# Shaping a minibinder for phosphopantetheinyl transferase

The target is phosphopantetheinyl transferase (holo-ACP synthase), the enzyme that attaches a phosphopantetheine arm to acyl carrier protein. The site is largely helical, with contributions from strands and loops, and mixes charged and aromatic side chains.

Target sequence: MVGNDLVDLNEARRTSNWQRPRYLDKIFTSNEQGYIKDAENSFRMIWRLWSMKEAAYKLYTQIYPNRFYNPLGLECEVTDQSGLVKFKDFLCYVETKETLHYILSEARLNPQSLGSAIIKFKCTGQREQSEELKTRLLHGVNDSYQLKKNKMGVPSLTNGKQLLSVSLTHHGSYGAFVIG

Starting minibinder, 76 residues: SMLEKLKSLSKSEAKKKLRAAADELKEQDLISDSAYNHASTFIDLDDEDFDDDDIADVLLILQKSNKEVADKVLNQ

Co-folded model of the target and the binder:
């Protein structure tokens, strides 16, 4: 079971009024607001925490299909590039990669390495980006694997004998996948 | 403007219109999962917590995804 979320930092800067009153209270717990306040770069900490919550939620929906997202119920703890997210009876581990251009969080149930890749798109259409990402994913695995989605849209890779958990994400000019 | 139209509605009616637009964009594969979930964070607030700044943020997310489809649904 895996989840991921990528944030294009330039796109996030243009499309979010995160400094407006009561924005943080709707998304982040008191502890998380402490992380944001104490961070050297509050903007990056906001989007790291956001990407952690999104990655954890996607992992959770692989277990329990759900259409409604409540970030306040997803409590993050961070240490350097590592962290964890707690929600209900579940805990997942998150690794976060930050560059000048993006933040990528990858969630898993066990603290282990995941197969992953990051793509910078040449295309700008949402549908085109989604298809490019799927093509790159399938190119990176054995030709016997096919990408399938369940009726809730949760993807997986299968060759008829084995099932691999997968998560895909894209935002702005960047996309990523992770294989569990 | 679309923003002023949405602000003039009750919170419940604004959320219904914004949800309909978000769901149409998702159905047509015109919005990323991240953008859909970001918009949903505000749309799914209780009415008492959903404010005009949230309307502005959601509208921007939807229009950046695809303005033509978003505006068409919101004008219905």
């Amino acid at each position: 079971m895996v989840g991921n979320d990528l944030v294009d930092l330039n796109e996030a800067r243009r499309t979010s009024n995160w400094q407006r009153p009561r924005y943080l209270d709707k998304i982040f717990t008191s502890n998380e607001q402490g992380y944001i306040k104490d961070a050297e770069n509050s903007f990056r900490m906001i989007w790291r925490l956001w990407s952690m919550k999104e990655a954890a939620y996607k992992l959770y929906t692989q277990i329990y299909p759900n259409r409604f997202y409540n970030p306040l119920g997803l409590e993050c703890e961070v240490t350097d590039q590592s962290g964890l997210v707690k929600f209900k009876d579940f805990l997942c581990y998150v690794e976060t990669k930050e560059t000048l251009h993006y933040i990528l969080s990858e969630a898993r149930l066990n603290p282990q390495s995941l197969g992953s890749a990051i793509i910078k798109f040449k295309c700008t259409g949402q549908r085109e980006q989604s298809e490019e990402l799927k093509t790159r994913l399938l190119h990176g695995v054995n030709d016997s694997y096919q990408l399938k989605k369940n009726k809730m849209g949760v993807p997986s890779l299968t060759n008829g004998k084995q099932l691999l958990s997968v998560s895909l994400t894209h935002h702005g000019s960047y996309g990523a996948f992770v294989i569990g | 403007s679309m923003l002023e139209k949405l602000k003039s509605l009750s919170k419940s009616e604004a959320k219904k219109k914004l949800r309909a637009a978000a769901d149409e964009l998702k159905e047509q594969d015109l919005i990323s999962d991240s953008a859909y979930n970001h918009a949903s964070t505000f749309i799914d607030l209780d009415d008492e917590d959903f404010d005009d700044d949230d309307i502005a943020d959601v509208l921007l997310i939807l229009q950046k995804s695809n303005k033509e489809v978003a505006d068409k649904v919101l004008n219905q």

All structures and outcomes here are computed, not measured, with each effect judged by comparing predicted interfaces. Every design is made from, and compared with, the current lead, initially the starting sequence.

## Acidic residues of helices 3 and 4

The binder's Asp44, in helix 3, rests against target Phe68. Is it true that D44S would impair recognition of the target?

No, predicted recognition stays steady, and the lead is unchanged. Binder Ser44 and Ser40 both meet target Tyr69, which may make up for the old contact.

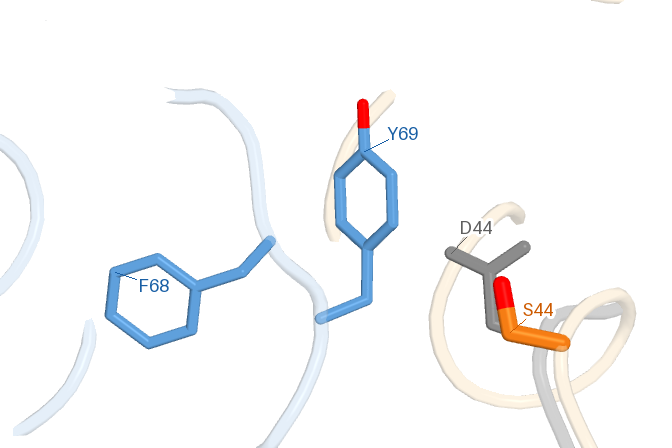
D44S beside target Phe68 and Tyr69, with the old side chain gray, the new one orange and target residues blue. In every panel, a dashed line is a polar contact in that particular model; the text follows the consensus of the predictions, so the two can differ.

In helix 4, binder Asp53 lies against target Arg20. Does D53E hurt binding?

No, modelled binding is essentially unchanged, and Asp53 stays. Glutamate adds a salt bridge to Arg20, but surface ion pairs often gain little because water competes for the charges.

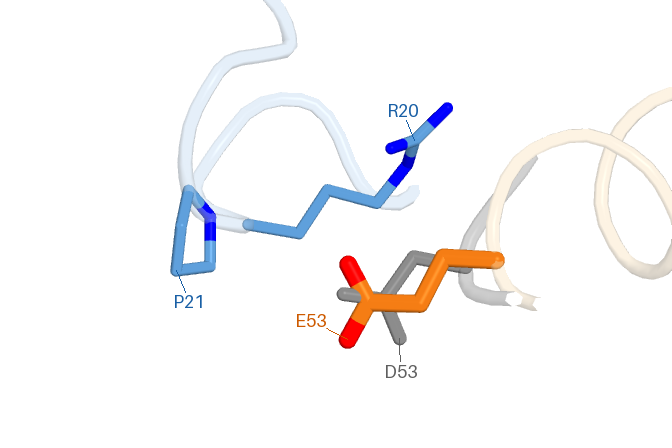
D53E beside target Arg20 and Pro21.

Binder Asp57, a turn further along, forms a salt bridge with target Arg20. Is D57E better, worse or the same as the current lead?

It is predicted to be about the same and is not kept. The longer side chain preserves the bridge and reaches target Tyr23, without evident benefit in this design.

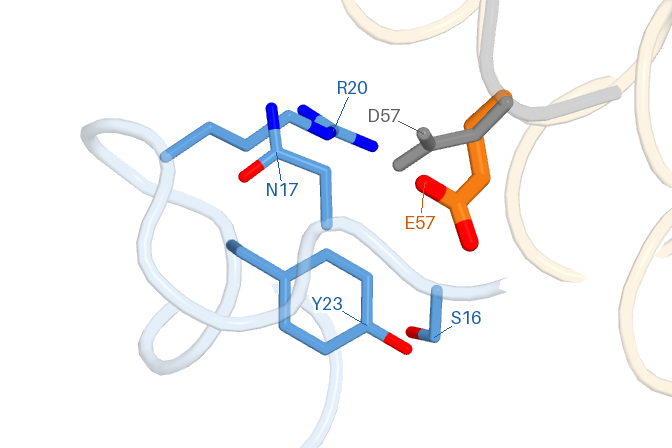
D57E among target Ser16, Asn17, Arg20 and Tyr23.

Binder Asp54, also in helix 4, pairs with target Arg20 and Lys26 and leans on that lysine. Does D54A strengthen the binder's hold?

No, predicted binding gets far weaker, so Asp54 remains. Alanine touches target Tyr23 and makes a backbone hydrogen bond to it, but cannot form salt bridges. Target Lys26 also trades its bridge to binder Asp51 for one to Asp49. The basic patch probably needs an acid at position 54.

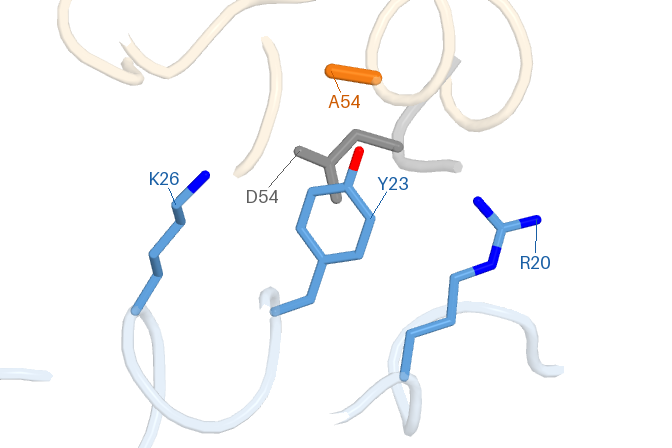
D54A with target Arg20, Tyr23 and Lys26.

D57T removes the charge that pairs binder Asp57 with target Arg20. Is binding diminished?

No, it is computed to be undiminished, and the lead stands. Threonine hydrogen-bonds to Arg20, suggesting that a neutral polar group can stand in for this aspartate.

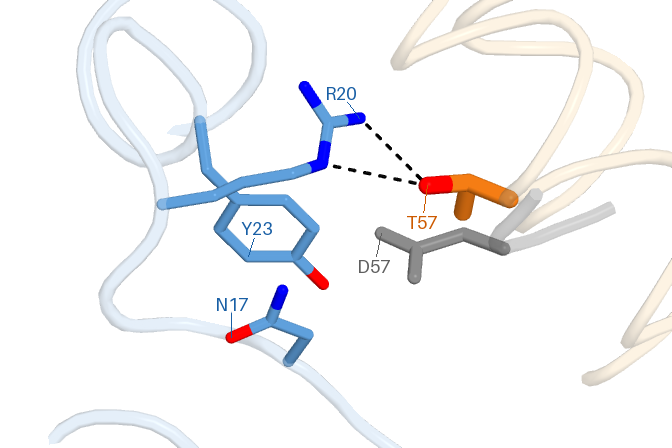
D57T near target Asn17, Arg20 and Tyr23.

## Helix 3 and its flanks

Binder Ser34, in helix 3, only grazes target Asp5 and Glu54. Binder Lys64, in helix 4, bridges to target Glu11 and touches Thr15. Would a design with S34R and K64S lose grip?

No, its predicted grip tightens, and it becomes the current lead. Arg34 lies against target Asp5, Val7 and His171, forming a salt bridge with Asp5, while Ser64 hardly reaches the lysine's former partners. Arginine's length and charge plausibly suit these strands, but this comparison cannot credit either mutation alone.

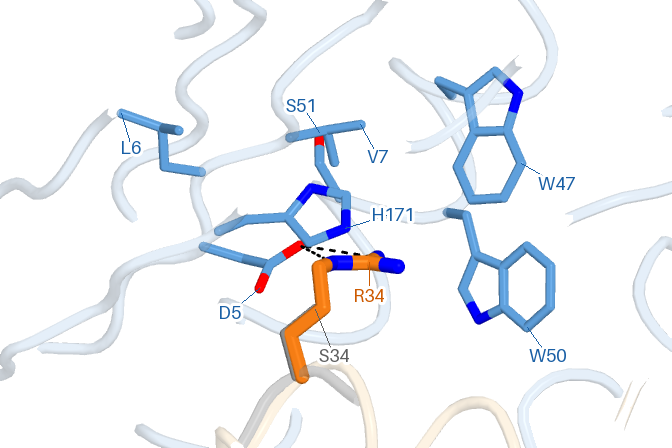
S34R with target Asp5, Val7 and His171.

Binder Gln28, in helix 2, makes a backbone hydrogen bond to target Arg127, and binder Thr41, in helix 3, sits on target Trp50 and Pro71. Is it true that Q28W with T41E would impair recognition?

Yes, modelled recognition is impaired, and the pair is dropped. Trp28 keeps the backbone bond. Glu41 hydrogen-bonds to target Trp50 and Tyr69 but approaches target Glu54. Repulsion between the acids may be responsible, though neither mutation is tested alone.

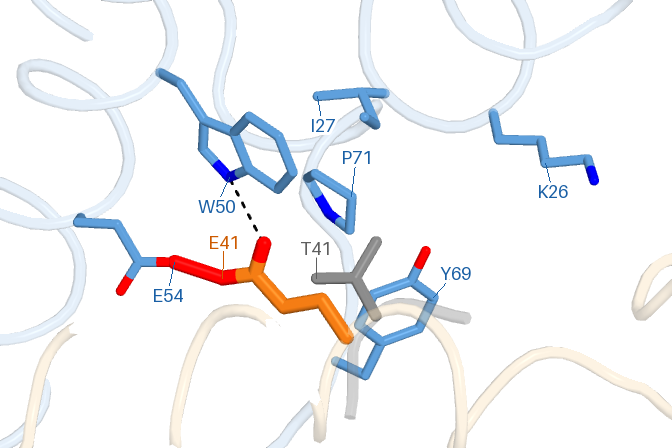
T41E among target Trp50, Glu54, Tyr69 and Pro71.

Binder Phe42, in helix 3, nestles against target Tyr23 and Lys26. Does F42D hurt binding?

Yes, predicted binding suffers greatly, and Phe42 stays. The binder cannot be placed reliably, so its new contacts are unknown. A small, charged side chain probably cannot replace the ring's broad nonpolar surface.

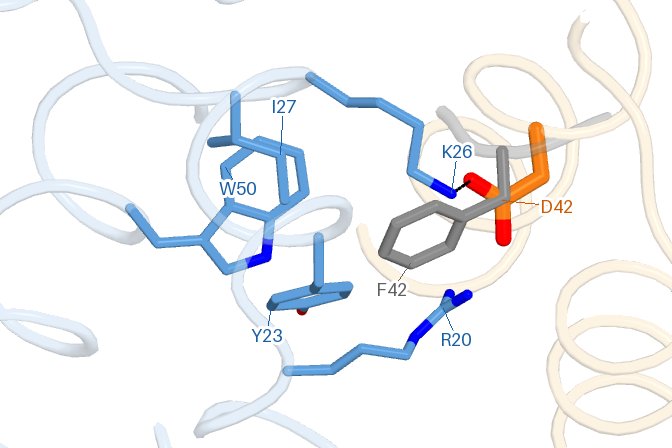
F42D with target Tyr23, Lys26, Ile27 and Trp50.

The binder's own Lys26, in helix 2, has no consistent target contact, whereas its Arg34 engages target Asp5, Val7 and His171. Is K26M with R34S better, worse or the same?

The prediction is about the same, so the lead holds. Met26 finds no steady partner, Ser34 hydrogen-bonds to target Trp50, and binder Asp57 settles against target Arg20. These contacts may offset the arginine's loss, though the paired mutations leave that uncertain.

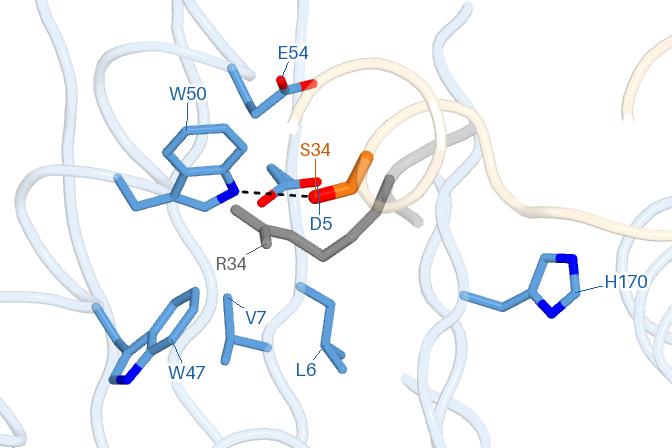
R34S near target Asp5, Val7 and Trp50.

K26R keeps a positive charge at that unengaged binder position. Does it strengthen the hold on the target?

No, computed binding stays roughly where it was, and the mutation is left out. Arg26 approaches the like-charged target Arg67. Binder His38 loses its hydrogen bond to target Tyr23, and binder Asp51 its bridge to target Arg22, apparently at little cost.

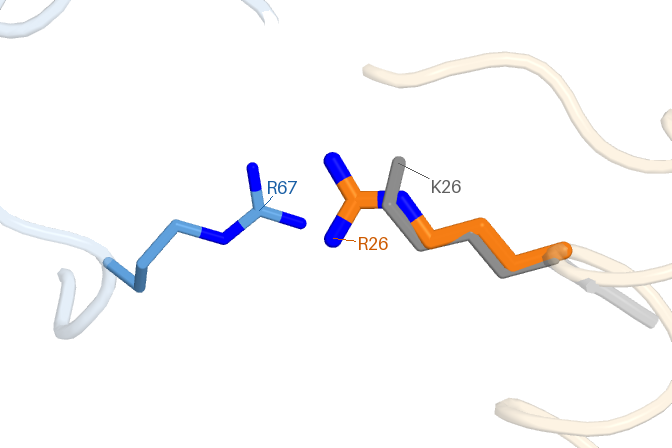
K26R beside target Arg67.

Binder Phe42 contacts target Tyr23 and Lys26, while binder Ser64 just brushes target Glu11 and Thr15. Is binding diminished by F42P with S64P?

Yes, it is predicted to be greatly diminished, and neither is kept. No dependable bound arrangement emerges. Proline lacks the backbone hydrogen that helices use, so either helix could be distorted, and the aromatic ring is gone too. These causes cannot be separated.

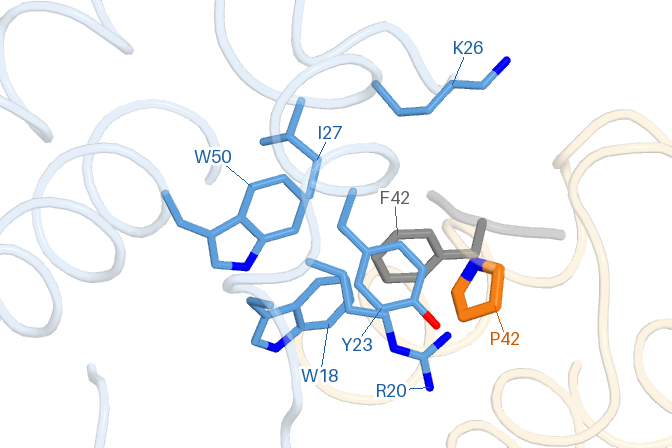
F42P with target Tyr23, Lys26 and Trp50.

Binder Leu30, in the loop before helix 3, skims target Gln126 and Arg127, and binder Lys26 has no steady partner. Would K26R with L30F loosen the grip?

No, the modelled grip stays about the same, as does the lead. Phe30 rests on target Arg127, and Arg26 again nears target Arg67. Since K26R alone is neutral, extra bulk at position 30 seems to offer little.

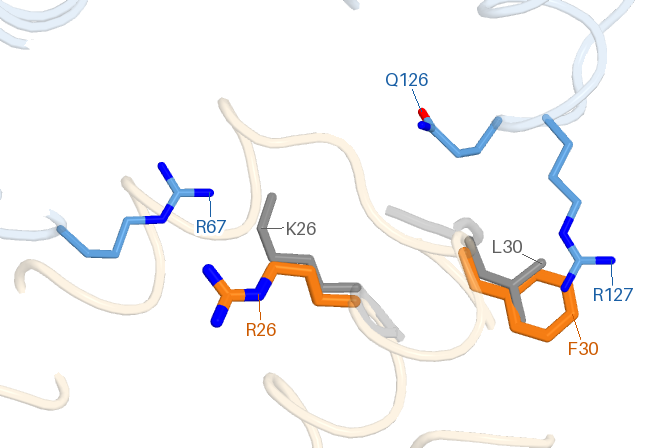
L30F and K26R with target Arg67, Gln126 and Arg127.

## The contact face of helix 4

Binder Leu60 lies on target Thr15. Is it true that L60D would impair recognition?

No, predicted recognition holds steady, and the lead keeps Leu60. Aspartate scarcely reaches Thr15, and a few contacts shift elsewhere, suggesting that this leucine contributes little.

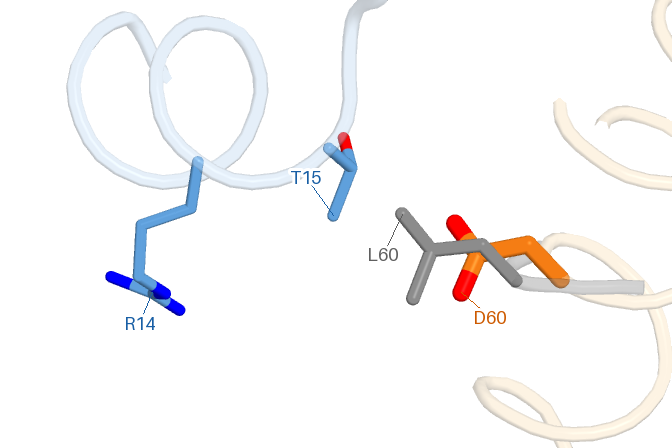
L60D beside target Arg14 and Thr15.

In the current lead, binder Asp57 bridges to target Arg20 and hydrogen-bonds to the backbone of target Asn17. Does D57E hurt binding here?

No, it helps predicted binding and is carried forward. Glu57 keeps those links, adds hydrogen bonds to target Ser16 and Tyr23, and lies against them and Arg20. Its extra reach probably allows this network. The same mutation is neutral in the starting design, so the benefit appears to depend on the surrounding sequence.

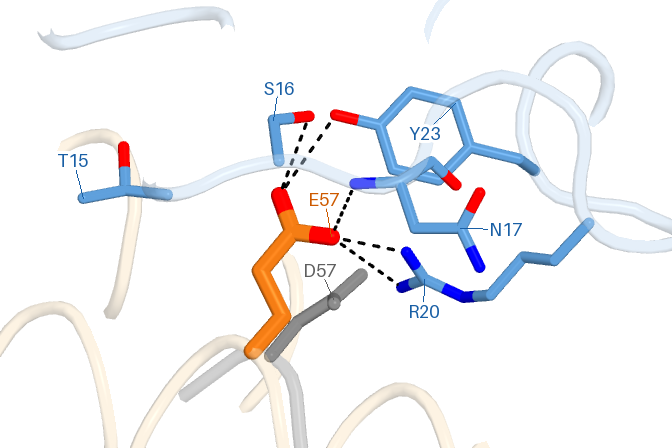
D57E among target Ser16, Asn17, Arg20 and Tyr23.

## The loop into helix 3 and its opening turns

Binder Leu30 now rests against target Arg127. Is L30E better, worse or the same as the current lead?

It is predicted to be better and becomes the lead. Glu30 forms a salt bridge with Arg127. Binder Asp29 gains a backbone-to-backbone hydrogen bond with that arginine and a hydrogen bond to target Ser130, despite nearing the acidic Glu131. Opposite charge likely suits this spot better than leucine or phenylalanine does.

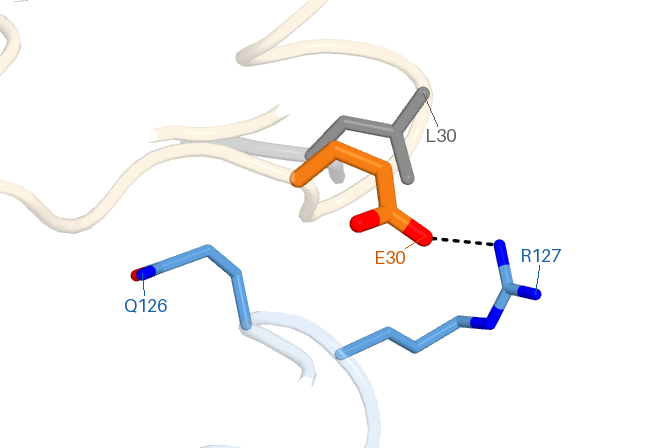
L30E beside target Gln126 and Arg127.

Binder Arg34 still pairs with target Asp5 and touches Val7 and His171. Does R34S alone strengthen the hold?

No, computed binding gets weaker, and Arg34 stays. Serine hydrogen-bonds to target Asp5 and Trp50 and touches Glu54, but the salt bridge is gone. Binder Ser32 also loses its hydrogen bond to target His170, and binder Asp33 its bridge to target Lys58. Arginine may support these neighbors in this lead, which could explain why its earlier removal alongside K26M costs little.

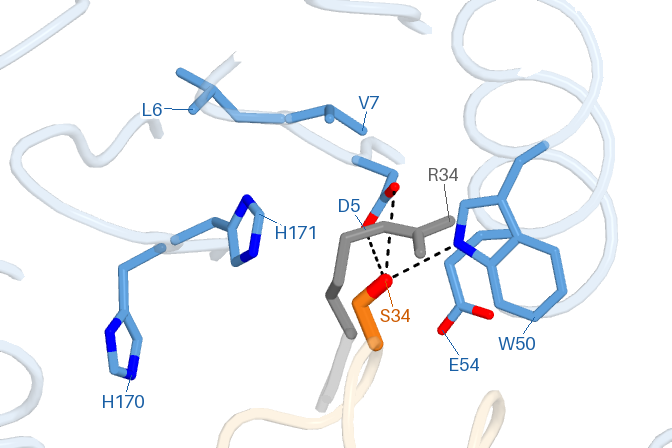
R34S with target Asp5, Trp50, His170 and His171.

Besides Arg34 on the target's strands, the binder has Glu57 engaging target Ser16, Asn17, Arg20 and Tyr23. Is binding diminished by R34S with E57D?

Yes, predicted binding is diminished, and the lead stands. Ser34 meets target Trp50 and Glu54, and the same neighboring links disappear. Asp57 keeps the Arg20 bridge but loses the hydrogen-bond network. Shorter reach is a likely cause, although R34S alone is already worse, leaving the share of E57D unclear.

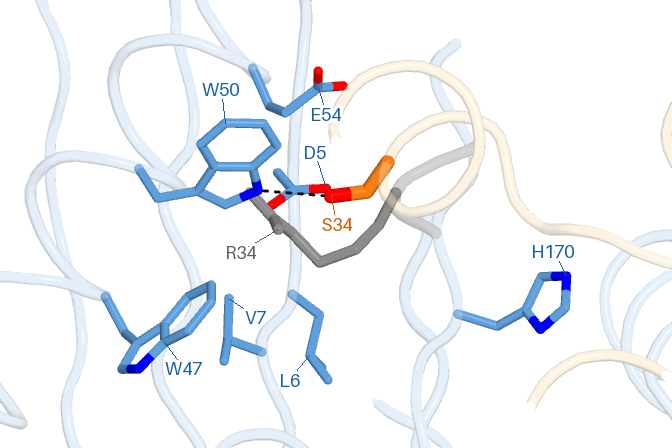
R34S near target Asp5, Trp50 and Glu54.

Binder His38, in helix 3, lies against target Trp47 and Trp50. Would the H38L design lose grip?

Yes, its predicted grip loosens greatly, so His38 remains. Leucine touches only Trp50, and hydrogen bonds from binder Asp29 and Ser32 to the target vanish. A flat, polar ring may fit the tryptophans in a way that a branched side chain cannot.

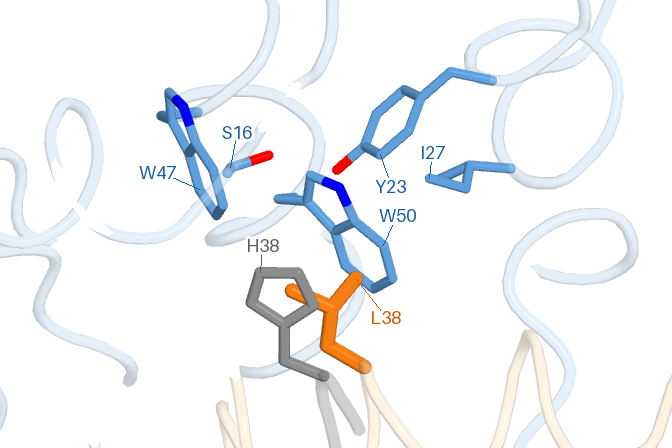
H38L with target Tyr23, Trp47 and Trp50.

## The whole interface

The best design carries L30E, S34R, D57E and K64S. It ranks far above the start, with a confidently predicted interface.

Final sequence: SMLEKLKSLSKSEAKKKLRAAADELKEQDEISDRAYNHASTFIDLDDEDFDDDDIAEVLLILQSSNKEVADKVLNQ

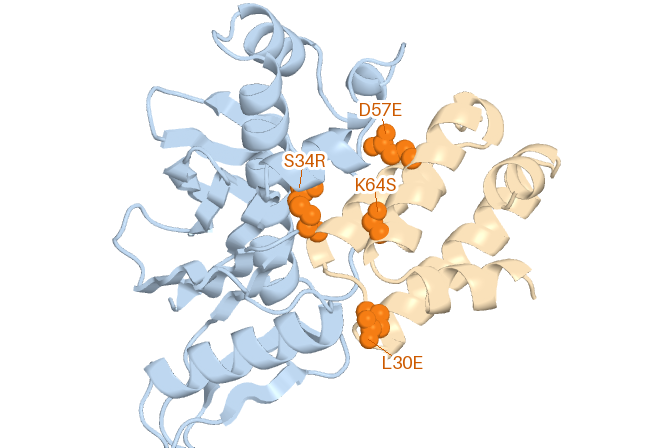
The final complex, with the target pale blue, the binder pale orange and side chains that differ from the start as orange spheres.

The predictions favor rings on binder helix 3, with His38 against the target's tryptophans and Phe42 against target Tyr23 and Lys26. They also favor an acid at binder position 54, paired with target Arg20 and Lys26. Every replacement tried at these positions ranks far worse.

Around this core, they favor long, charged binder side chains: Glu30 for target Arg127, Arg34 for target Asp5, and Glu57 for target Ser16, Asn17, Arg20 and Tyr23. The benefits at positions 34 and 57 depend on the rest of the design. Binder positions 26, 44, 53 and 60 tolerate the mutations tried, so an added contact does not guarantee stronger predicted binding.

The predictions argue most strongly against removing the core rings or the acid at position 54. Less certainly, because the evidence comes from paired mutations, they disfavor prolines in the contact helices and an acid close to target Glu54.